Interviewer: We start from two sequences, each numbered straight along its own chain. The target is a YggU-like protein from Pleosporineae, perhaps only one domain of it: MSTPAIRFVAARGPKGQTLATIQLLCHVKPGVSANREGIGSVSDELIQVCVAAQAREGEANKAVREVIADALKVPKSDVDIAKGMKSREKAVAVNLTNTIGTPEEEVE
The binder is a nanobody, and its starting sequence, our first template, is: QVQLVESGGGLVQVGGSLRLSCVVSGSRGKLQLVGWYRQAPGKRREMVADILSASIINYAGSVKGRFTISRDNAKKTSYLQMNNVKPEDTGVYYCRLVRSLEYWGQGTQVTVSS

Modelled complex:
């Protein structure tokens, strides 16, 4: 059984607070034209992320964070490359806590 | 409390169409990760479609090209448009919302008849 491309990952912050975090398993396609940056194909296993940046690790990682942040409408600071910093296959963690709040803040 | 209520299920002919709705109540925020799952008799519950954003949507291979998931955050509602249905699509369909917690609806029955 393969790991799903989109999964909920409950986590604790540095102060013990609960964080609403989603992990995205991404495959990076570098070197596309700027007008083709964005989310490519989506499957059970992978989300293709197309970036104009070359396959240099720092440039690609920054571009991936920006594409994901834009797609989810969250600040870039809430998007981190959790695994695969030097790989085209990356686990991208997205902190949704600021968007959806804590469990107490979710309920009216 | 957060509640999810599915509707729109019922009997549909092979090749026909059906639209399922899932209304979320008791939640303050936008619908972030919404999914539709189904369970056929004698089988495990399986993912049908997940929507995280307009550009990040995943479908099970068996429904890709036939089903469309969408959401309307203003109405706190998710939709599953089922086209060209097949007997294999028969089952109970559940809406799933993931935010800081995971929430499920009670399900709506879809039965595909020939």
């Amino acid at each position: 059984m393969s790991t799903p491309a989109i999964r909920f990952v409950a986590a604790r912050g540095p102060k013990g607070q609960t964080l609403a975090t989603i992990q995205l398993l991404c495959h990076v396609k570098p070197g596309v034209s700027a007008n083709r940056e964005g989310i490519g194909s989506v499957s059970d296993e992978l989300i293709q992320v197309c970036v104009a940046a070359q396959a240099r690790e720092g440039e690609a990682n920054k571009a991936v964070r920006e594409v994901i942040a834009d797609a989810l409408k969250v600040p870039k600071s809430d998007v981190d490359i959790a695994k695969g910093m030097k790989s085209r296959e990356k686990a991208v963690a997205v902190n949704l806590t600021n968007t959806i709040g804590t469990p107490e803040e979710e309920v009216e | 409390q957060v509640q999810l209520v599915e509707s729109g299920g019922g009997l549909v002919q092979v090749g026909g169409s059906l639209r399922l709705s899932c209304v979320v109540s008791g939640s303050r925020g936008k619908l972030q990760l919404v999914g539709w799952y189904r369970q056929a008799p004698g089988k495990r519950r399986e993912m049908v479609a997940d929507i995280l954003s307009a550009s990040i949507i995943n479908y099970a291979g068996s429904v890709k090209g036939r089903f469309t998931i969408s959401r309307d955050n203003a109405k706190k509602t998710s939709y599953l448009q089922m086209n060209n249905v097949k007997p294999e699509d028969t089952g109970v369909y559940y809406c799933r919302l993931v935010r800081s917690l995971e929430y499920w609806g009670q399900g709506t029955q879809v039965t595909v008849s020939s």

Interviewer: Where does the nanobody sit?

Designer: On a greasy strand surface of the target, with Ile6, Phe8, Ile22, Leu24 and Ile39, flanked by Leu72 on one side and an acidic tail, Glu105 to Glu108, on another. In the binder's first loop (CDR1), Arg28 reaches the tail and Leu33 the strands. In CDR2, Leu52, Ser55 and Ile56 cover strand residues, while Asn58 meets Asp44. In CDR3, Val98 meets Phe8, and Arg99, Ser100 and Tyr103 gather near Glu106. The structures and the rankings are all computed, so read any claim about binding as a forecast from models, not a measurement.

Interviewer: The first step pairs p.Arg99Gln with p.Leu101Val, both in CDR3. What do the old residues do?

Designer: The binder's Arg99 hydrogen-bonds to the backbone of the target's Ile100 and lies against Ile100 and Glu106. Leu101 has no lasting contact. Predicted affinity holds level, so the template stays. Gln99 only grazes Ala20 and Leu96, and Val101 still touches nothing steadily. New contacts elsewhere, from Lys30 to the backbone of Leu72 and from Val98 to Ile22, may offset what Arg99 gives up.

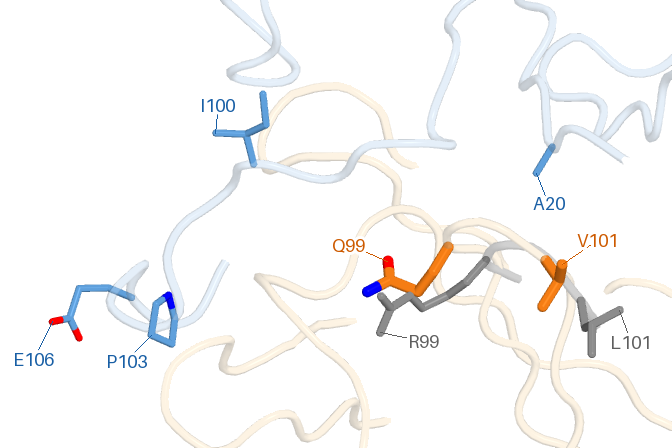
p.Arg99Gln and p.Leu101Val in close-up, old side chains gray and new ones orange, near the target's Ala20, Ile100, Pro103 and Glu106 in blue. The close-ups each come from a single predicted structure, whose polar contacts are dashed; the description keeps to bonds found in a majority of the models.

Interviewer: Next, p.Arg99Phe together with p.Tyr103Leu.

Designer: Arg99 has the contacts just described, and Tyr103, further along CDR3, hydrogen-bonds to Glu106. This pair ranks far lower, and the template is unchanged. The model finds no dependable placement for the variant, so there are no new contacts to read. A likely reason is that both replacements put greasy side chains where polar ones face a charged glutamate.

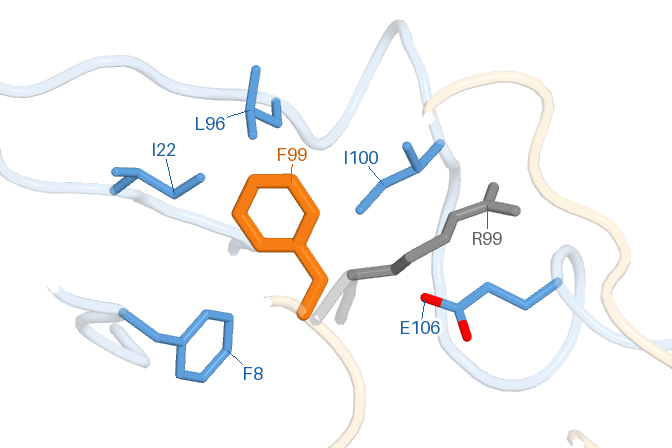
p.Arg99Phe, laid onto the earlier pose, near the target's Phe8, Ile22, Leu96, Ile100 and Glu106.

Interviewer: Then p.Arg28Gln in CDR1 and p.Ile56Leu in CDR2.

Designer: Arg28 hydrogen-bonds to the backbone of Glu105 and rests on Glu108; Ile56 sits against Ile39. Predicted affinity falls, and we keep the template. Again the placement can't be trusted. Glutamine lacks arginine's positive charge, which probably suits the acidic tail, but the leucine could share the blame.

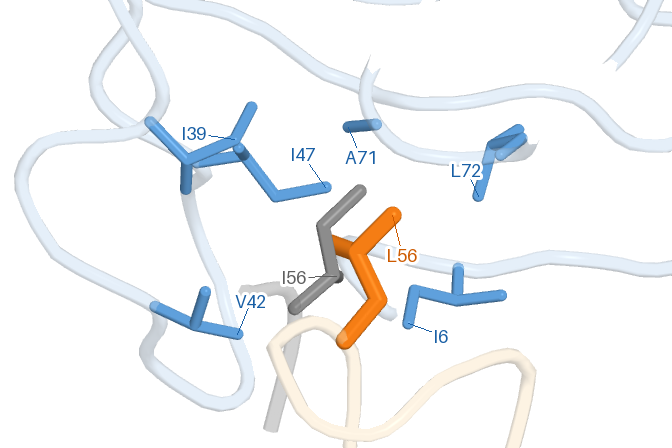
p.Ile56Leu beside the target's Ile6, Ile39, Val42, Ile47, Ala71 and Leu72.

Interviewer: Now a single replacement, p.Ser100Leu in CDR3.

Designer: Ser100 touches Pro103 and hydrogen-bonds to Glu106 through both its side chain and its backbone. With leucine the design ranks higher, and it becomes the new template. Leu100 keeps the backbone bond and reaches Ala10, Pro103 and Val107. The larger, greasier side chain probably gains more from those neighbors than it loses in polar contact, even though Tyr103 also drops its bond to Glu106.

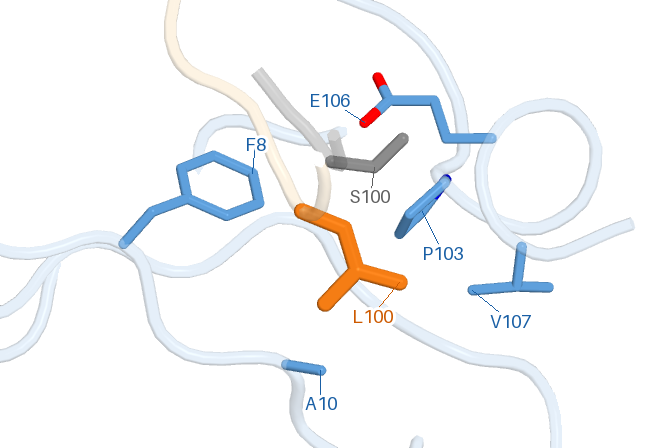
p.Ser100Leu, with the old binder laid onto the new pose, near the target's Phe8, Ala10, Pro103, Glu106 and Val107.

Interviewer: On that template, p.Ser55Thr in CDR2 and p.Leu100Thr in CDR3.

Designer: Ser55 leans on Ile39, and Leu100 has the contacts we just saw. The outcome is a draw, so Leu100 stays in the template. Thr55 still meets Ile39. Thr100 moves to Thr18 as the whole pose shifts, and Leu52 picks up Leu24. Perhaps that gain makes up for the smaller side chain at position 100.

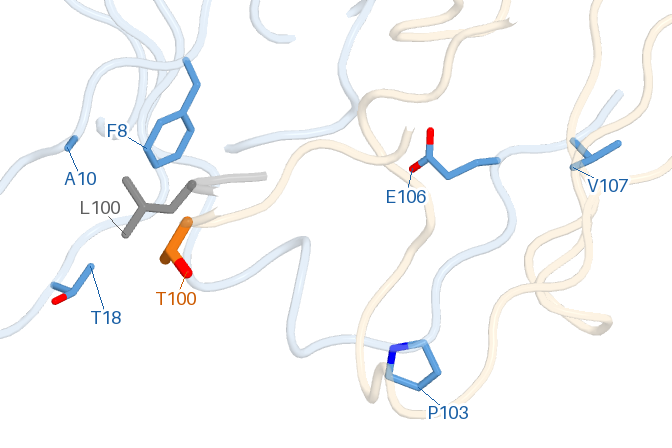
p.Leu100Thr near the target's Phe8, Ala10, Thr18, Pro103, Glu106 and Val107.

Interviewer: The same p.Leu100Thr, this time with p.Leu33Pro in CDR1?

Designer: Leu33 lies against Ile6 on the strands, and Leu100 is as before. Predicted affinity drops sharply; the template holds. No reliable placement emerges. Thr100 also belongs to the pair that drew level, so suspicion falls on the proline, a smaller side chain that may cover Ile6 less well. That isn't proof.

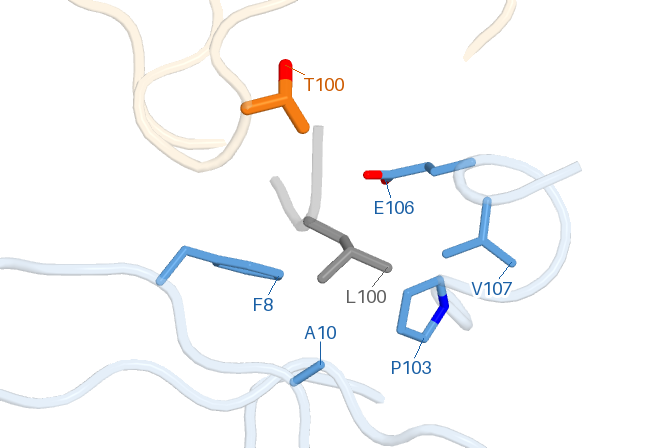
p.Leu100Thr, laid onto the earlier pose, near the target's Phe8, Ala10, Pro103, Glu106 and Val107.

Interviewer: Two neighbors in CDR2: p.Ser53Leu and p.Ile57Met.

Designer: Ser53 hydrogen-bonds to the backbone of Ala71, and Ile57 just brushes Val42. The pair ranks far below the template, which carries on. The variant has no trustworthy pose. Leucine is bulkier than serine and can't form a side-chain hydrogen bond, which may be the trouble, though the methionine isn't cleared.

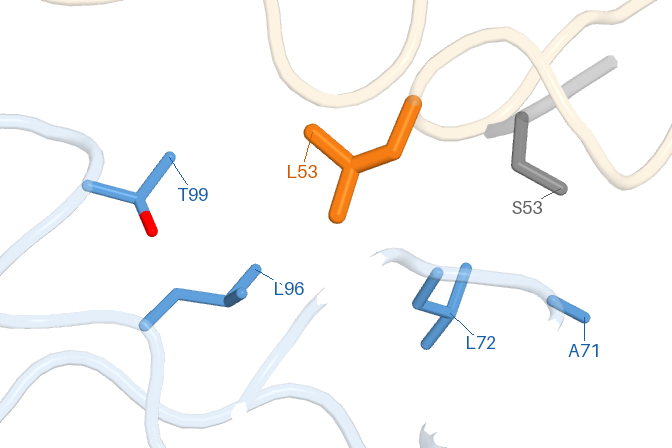
p.Ser53Leu near the target's Ala71, Leu72, Leu96 and Thr99.

Interviewer: And p.Ser53Arg, combined with p.Leu100Val?

Designer: The old contacts are Ser53's bond to the Ala71 backbone and Leu100's greasy cluster of Ala10, Pro103 and Val107. Here too the predicted loss is large, and the template remains. The model can't settle the complex. Arginine is much larger than serine, so crowding near Ala71 is a fair guess, but valine changes CDR3 at the same time.

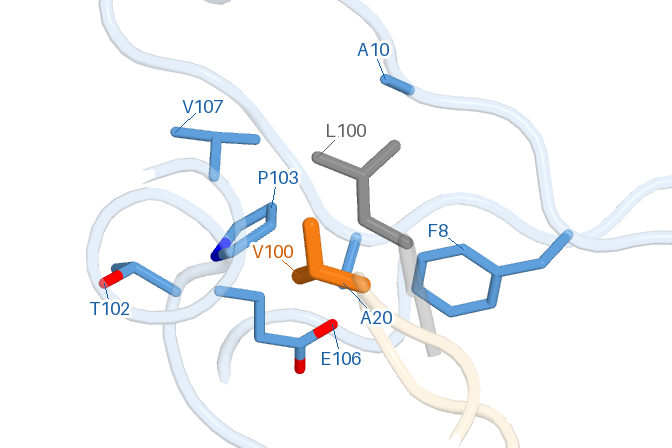
p.Leu100Val, laid onto the earlier pose, near the target's Phe8, Ala10, Ala20, Thr102, Pro103, Glu106 and Val107.

Interviewer: What about p.Ser55Asp in CDR2 with p.Leu101Asn in CDR3?

Designer: Ser55 sits on Ile39; Leu101 lightly touches Glu106 and Val107. This step ranks far lower and leaves the template alone. There is no dependable pose to inspect. Aspartate would bring a charge to greasy Ile39, a plausible cost, while asparagine's share stays unknown.

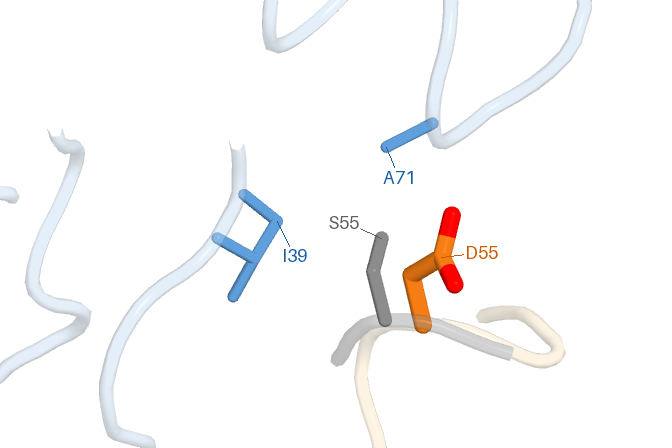
p.Ser55Asp beside the target's Ile39 and Ala71.

Interviewer: Back to CDR3, with p.Leu100Met and p.Tyr103Lys.

Designer: Leu100 meets Ala10, Pro103 and Val107 and makes its backbone bond to Glu106, which Tyr103 also touches. Predicted affinity falls, so neither replacement is kept. Met100 now rests only on Glu106, and Lys103 finds no lasting partner. The pose shifts: Val2, Arg28 and Leu31 gain contacts, but Gln32 leaves Ile100, Leu33 leaves Ile6 and Leu52 leaves Leu72. Losing so much greasy contact probably outweighs the gains.

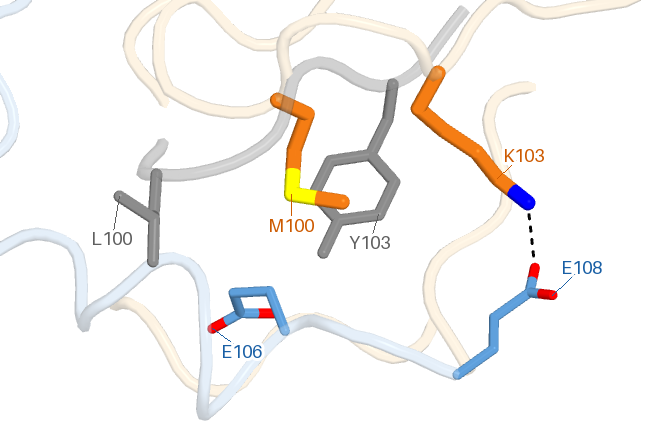
p.Leu100Met and p.Tyr103Lys, with the old binder laid onto the new pose, near the target's Glu106 and Glu108.

Interviewer: In CDR1, p.Arg28Lys and p.Gln32Phe.

Designer: In this template Arg28 forms a salt bridge with Glu105, and Gln32 lies along Leu96, Thr99 and Ile100. Predicted affinity barely moves, and the template stays. Lys28 still holds the tail, bonding to the backbones of Glu105 and Glu106, and Phe32 covers Leu72, Val94 and Leu96. Lysine keeps the positive charge, which may be why the tail contact survives. Elsewhere, gains and losses are mixed.

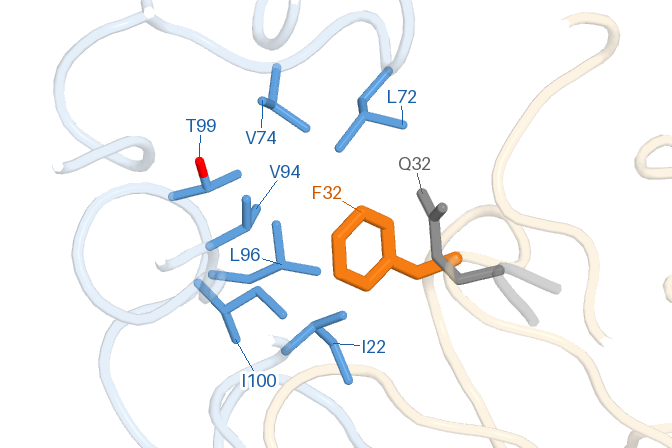
p.Gln32Phe near the target's Ile22, Leu72, Val74, Val94, Leu96, Thr99 and Ile100.

Interviewer: Next, p.Asn58Thr in CDR2, with p.Leu100Thr once more.

Designer: Asn58 touches Val42 and Ser43 and hydrogen-bonds to Asp44; Leu100 has its usual cluster. This pair ranks higher, so Thr58 and Thr100 both enter the template. Thr58 rests on Ile6, Ser43 and Asp44. Thr100 bonds backbone to backbone with Ala20 and touches Ile100 and Pro103. The pose shifts, and Arg28 grips Glu105 and Glu106, though Ser53 loses its bond to Ala71. Threonine is part greasy, part polar, which may suit the mixed surroundings of position 58. The two effects aren't separated.

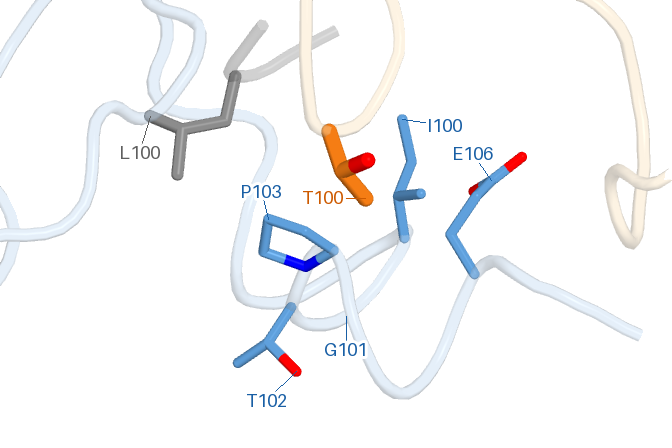
p.Leu100Thr, with the old binder laid onto the new pose, near the target's Ile100, Gly101, Thr102, Pro103 and Glu106.

Interviewer: With that template, p.Leu33Ile and p.Tyr103Ile.

Designer: Leu33 covers Ile6 and Ile22, and Tyr103 skims Glu106. Predicted affinity falls steeply, and the template keeps both old residues. Ile33 turns to Leu96 instead, and Ile103 has no steady contact. Arg28 also loses its backbone bond to Glu106. Isoleucine is as greasy as leucine, so its different shape may be what costs the contact with the strands.

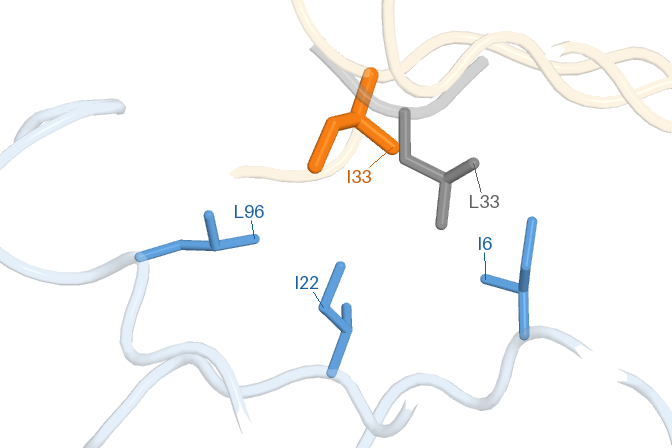
p.Leu33Ile near the target's Ile6, Ile22 and Leu96.

Interviewer: Then p.Arg28Leu and p.Ser55Ile.

Designer: Arg28 bonds to the backbones of Glu105 and Glu106 and rests on Glu106 and Glu108, while Ser55 sits on Ile39. The pair ranks lower, and the template is kept. Leu28 holds nothing steadily. Ile55 does reach both Ile39 and Ala71, yet that doesn't rescue the design. The likeliest cost is arginine's charge beside the acidic tail, where the binder's Lys76 also loses a salt bridge to Glu108.

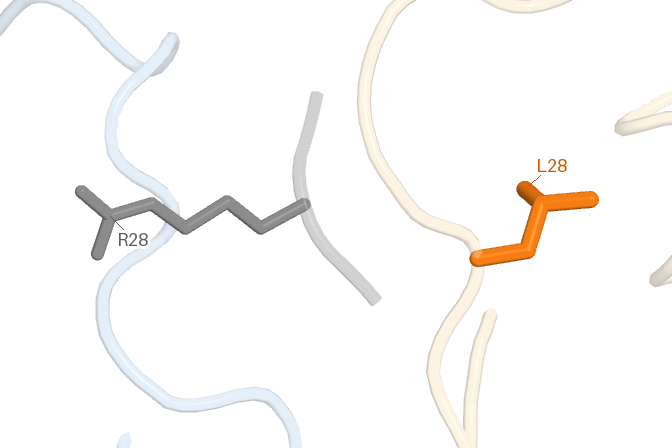
p.Arg28Leu, with the old binder laid onto the new pose and no target residue close enough to be drawn.

Interviewer: Two aromatics in CDR2: p.Ile56Trp and p.Ile57Tyr.

Designer: Ile56 fits against Ile39 and Ile47; Ile57 has only a passing touch with Val42. The design ranks far lower, and the template stays. Trp56 finds plenty to touch, namely Ile6, Leu24, Ala71 and Leu72, and Tyr57 skims Ile6 and Phe8, but the nanobody now sits in a different pose. The added bulk probably forces it out of its old position.

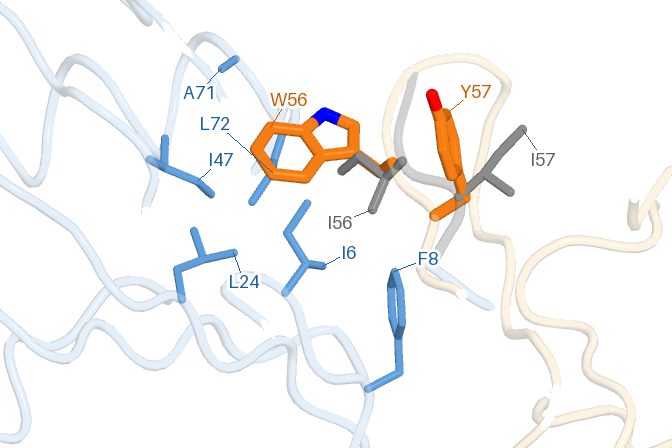
p.Ile56Trp and p.Ile57Tyr, with the old binder laid onto the new pose, near the target's Ile6, Phe8, Leu24, Ile47, Ala71 and Leu72.

Interviewer: Now p.Lys30Arg, with p.Gln32Phe again.

Designer: Lys30 has no lasting contact, and Gln32 touches Leu96 and Ile100. Predicted affinity rises, and Arg30 and Phe32 join the template. Arg30 hydrogen-bonds to the backbones of Leu72 and Lys73. Phe32 spreads over Ile22, Leu72, Val74, Leu96 and Ile100, a greasy patch that plausibly favors an aromatic ring. How much each contributes is open, since they arrive together.

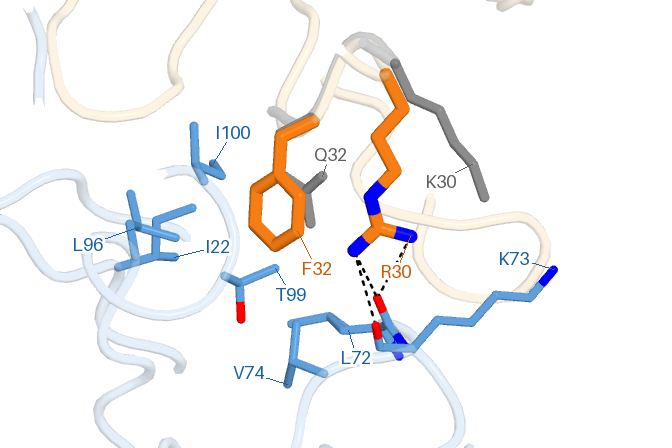
p.Lys30Arg and p.Gln32Phe near the target's Ile22, Leu72, Lys73, Val74, Leu96, Thr99 and Ile100.

Interviewer: A single replacement in CDR3: p.Glu102Asn.

Designer: Glu102 lies against Phe8. Alone, this replacement sends predicted affinity far down, so Glu102 stays in the template. Asn102 swings to Glu106. Leu52 and Val98 gain greasy contacts, but Gly26 and Arg28 lose backbone bonds to the tail. Those losses may matter, yet the contacts don't fully explain so large a drop.

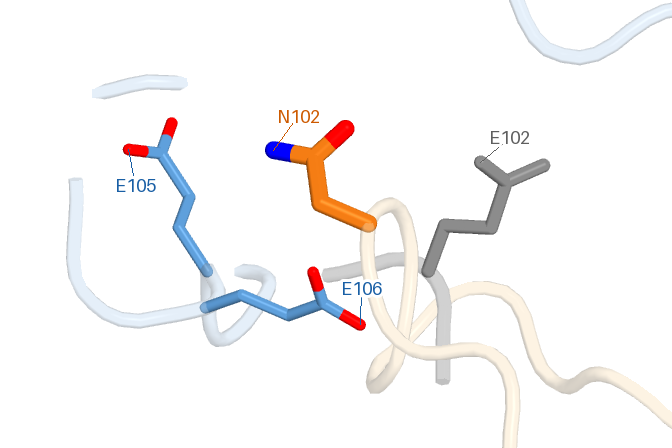
p.Glu102Asn, with the old binder laid onto the new pose, near the target's Glu105 and Glu106.

Interviewer: p.Ser55Thr returns, now beside p.Arg99Gln.

Designer: Ser55 is on Ile39. Arg99 touches Ile100 and forms a salt bridge with Glu106. The ranking is essentially unchanged, and so is the template. Thr55 keeps Ile39, and Gln99 keeps Ile100 but not the salt bridge. Leu52 gains Ile6, which may balance the lost charge pairing.

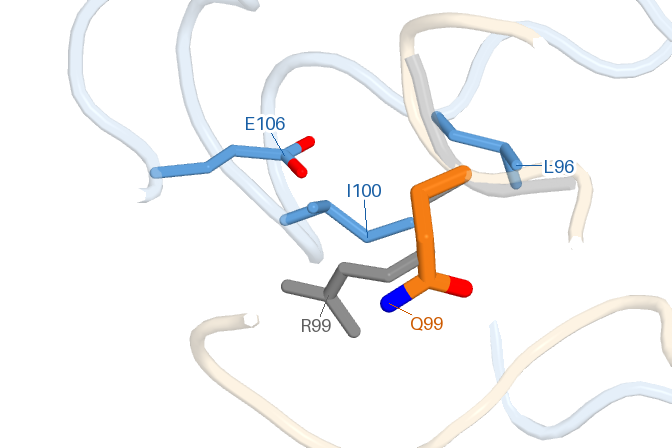
p.Arg99Gln near the target's Leu96, Ile100 and Glu106.

Interviewer: And p.Ile56Met with p.Tyr59Arg, both in CDR2?

Designer: Ile56 holds Ile39 and Ile47, and Tyr59 grazes Asp44. Predicted affinity falls, and the template stands. Met56 keeps Ile39 but trades Ile47 for Leu72; Arg59 merely grazes Asp44 as well. Gly26 and Arg28 again lose backbone bonds to the tail, a possible reason, though how these replacements cause that isn't clear.

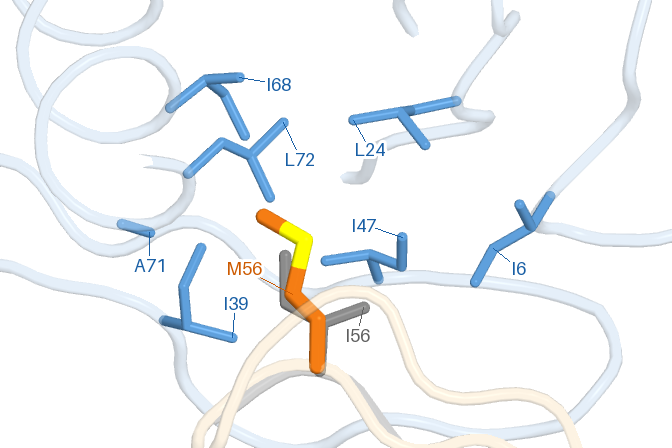
p.Ile56Met near the target's Ile6, Leu24, Ile39, Ile47, Ile68, Ala71 and Leu72.

Interviewer: Which design finishes on top?

Designer: The template that gained Arg30 and Phe32. It also carries Thr58 and Thr100, and it ranks far above the start. Its interface is modelled with moderate confidence.
The final sequence is: QVQLVESGGGLVQVGGSLRLSCVVSGSRGRLFLVGWYRQAPGKRREMVADILSASIITYAGSVKGRFTISRDNAKKTSYLQMNNVKPEDTGVYYCRLVRTLEYWGQGTQVTVSS

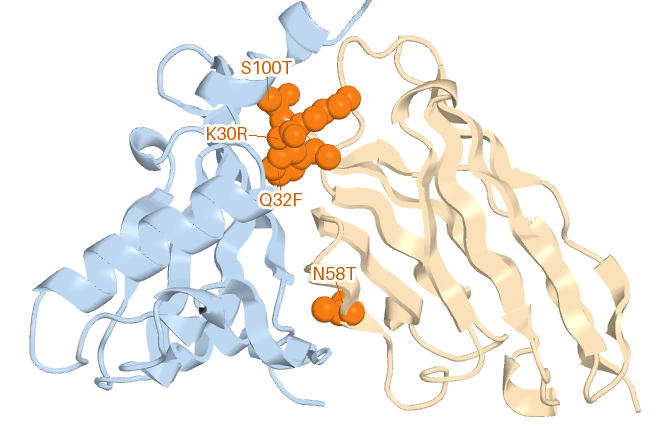
The whole final complex, target in pale blue and binder in pale orange, with the side chains that differ from the start as orange spheres.

Interviewer: So what does this target want from a binder?

Designer: The predictions favor a greasy center with a positively charged edge. At position 28, keep a positive charge for the acidic tail: lysine holds level, while the pairs with glutamine or leucine rank lower. Position 32 suits a broad aromatic over Leu72 and Leu96, best seen alongside Arg30. Keep leucine at 33 and isoleucine at 56, since every pair that alters either one ranks lower.

Position 55 tolerates serine or threonine, and a charge there looks risky. Position 53 seems to want a small side chain, and threonine at 58 looks favorable. In CDR3, keep Glu102, the clearest case because it is tested alone. Tyr103 looks worth keeping too, and position 99 accepts arginine or glutamine but probably not phenylalanine. Position 100 depends on its surroundings: leucine beats serine on its own, yet threonine does well beside Thr58.

Above all, avoid bulk that moves the whole nanobody, and don't judge a replacement by its new contacts alone. Trp56 gains several and still ranks far lower. Most of these lessons come from paired replacements, so they are leads to test one at a time.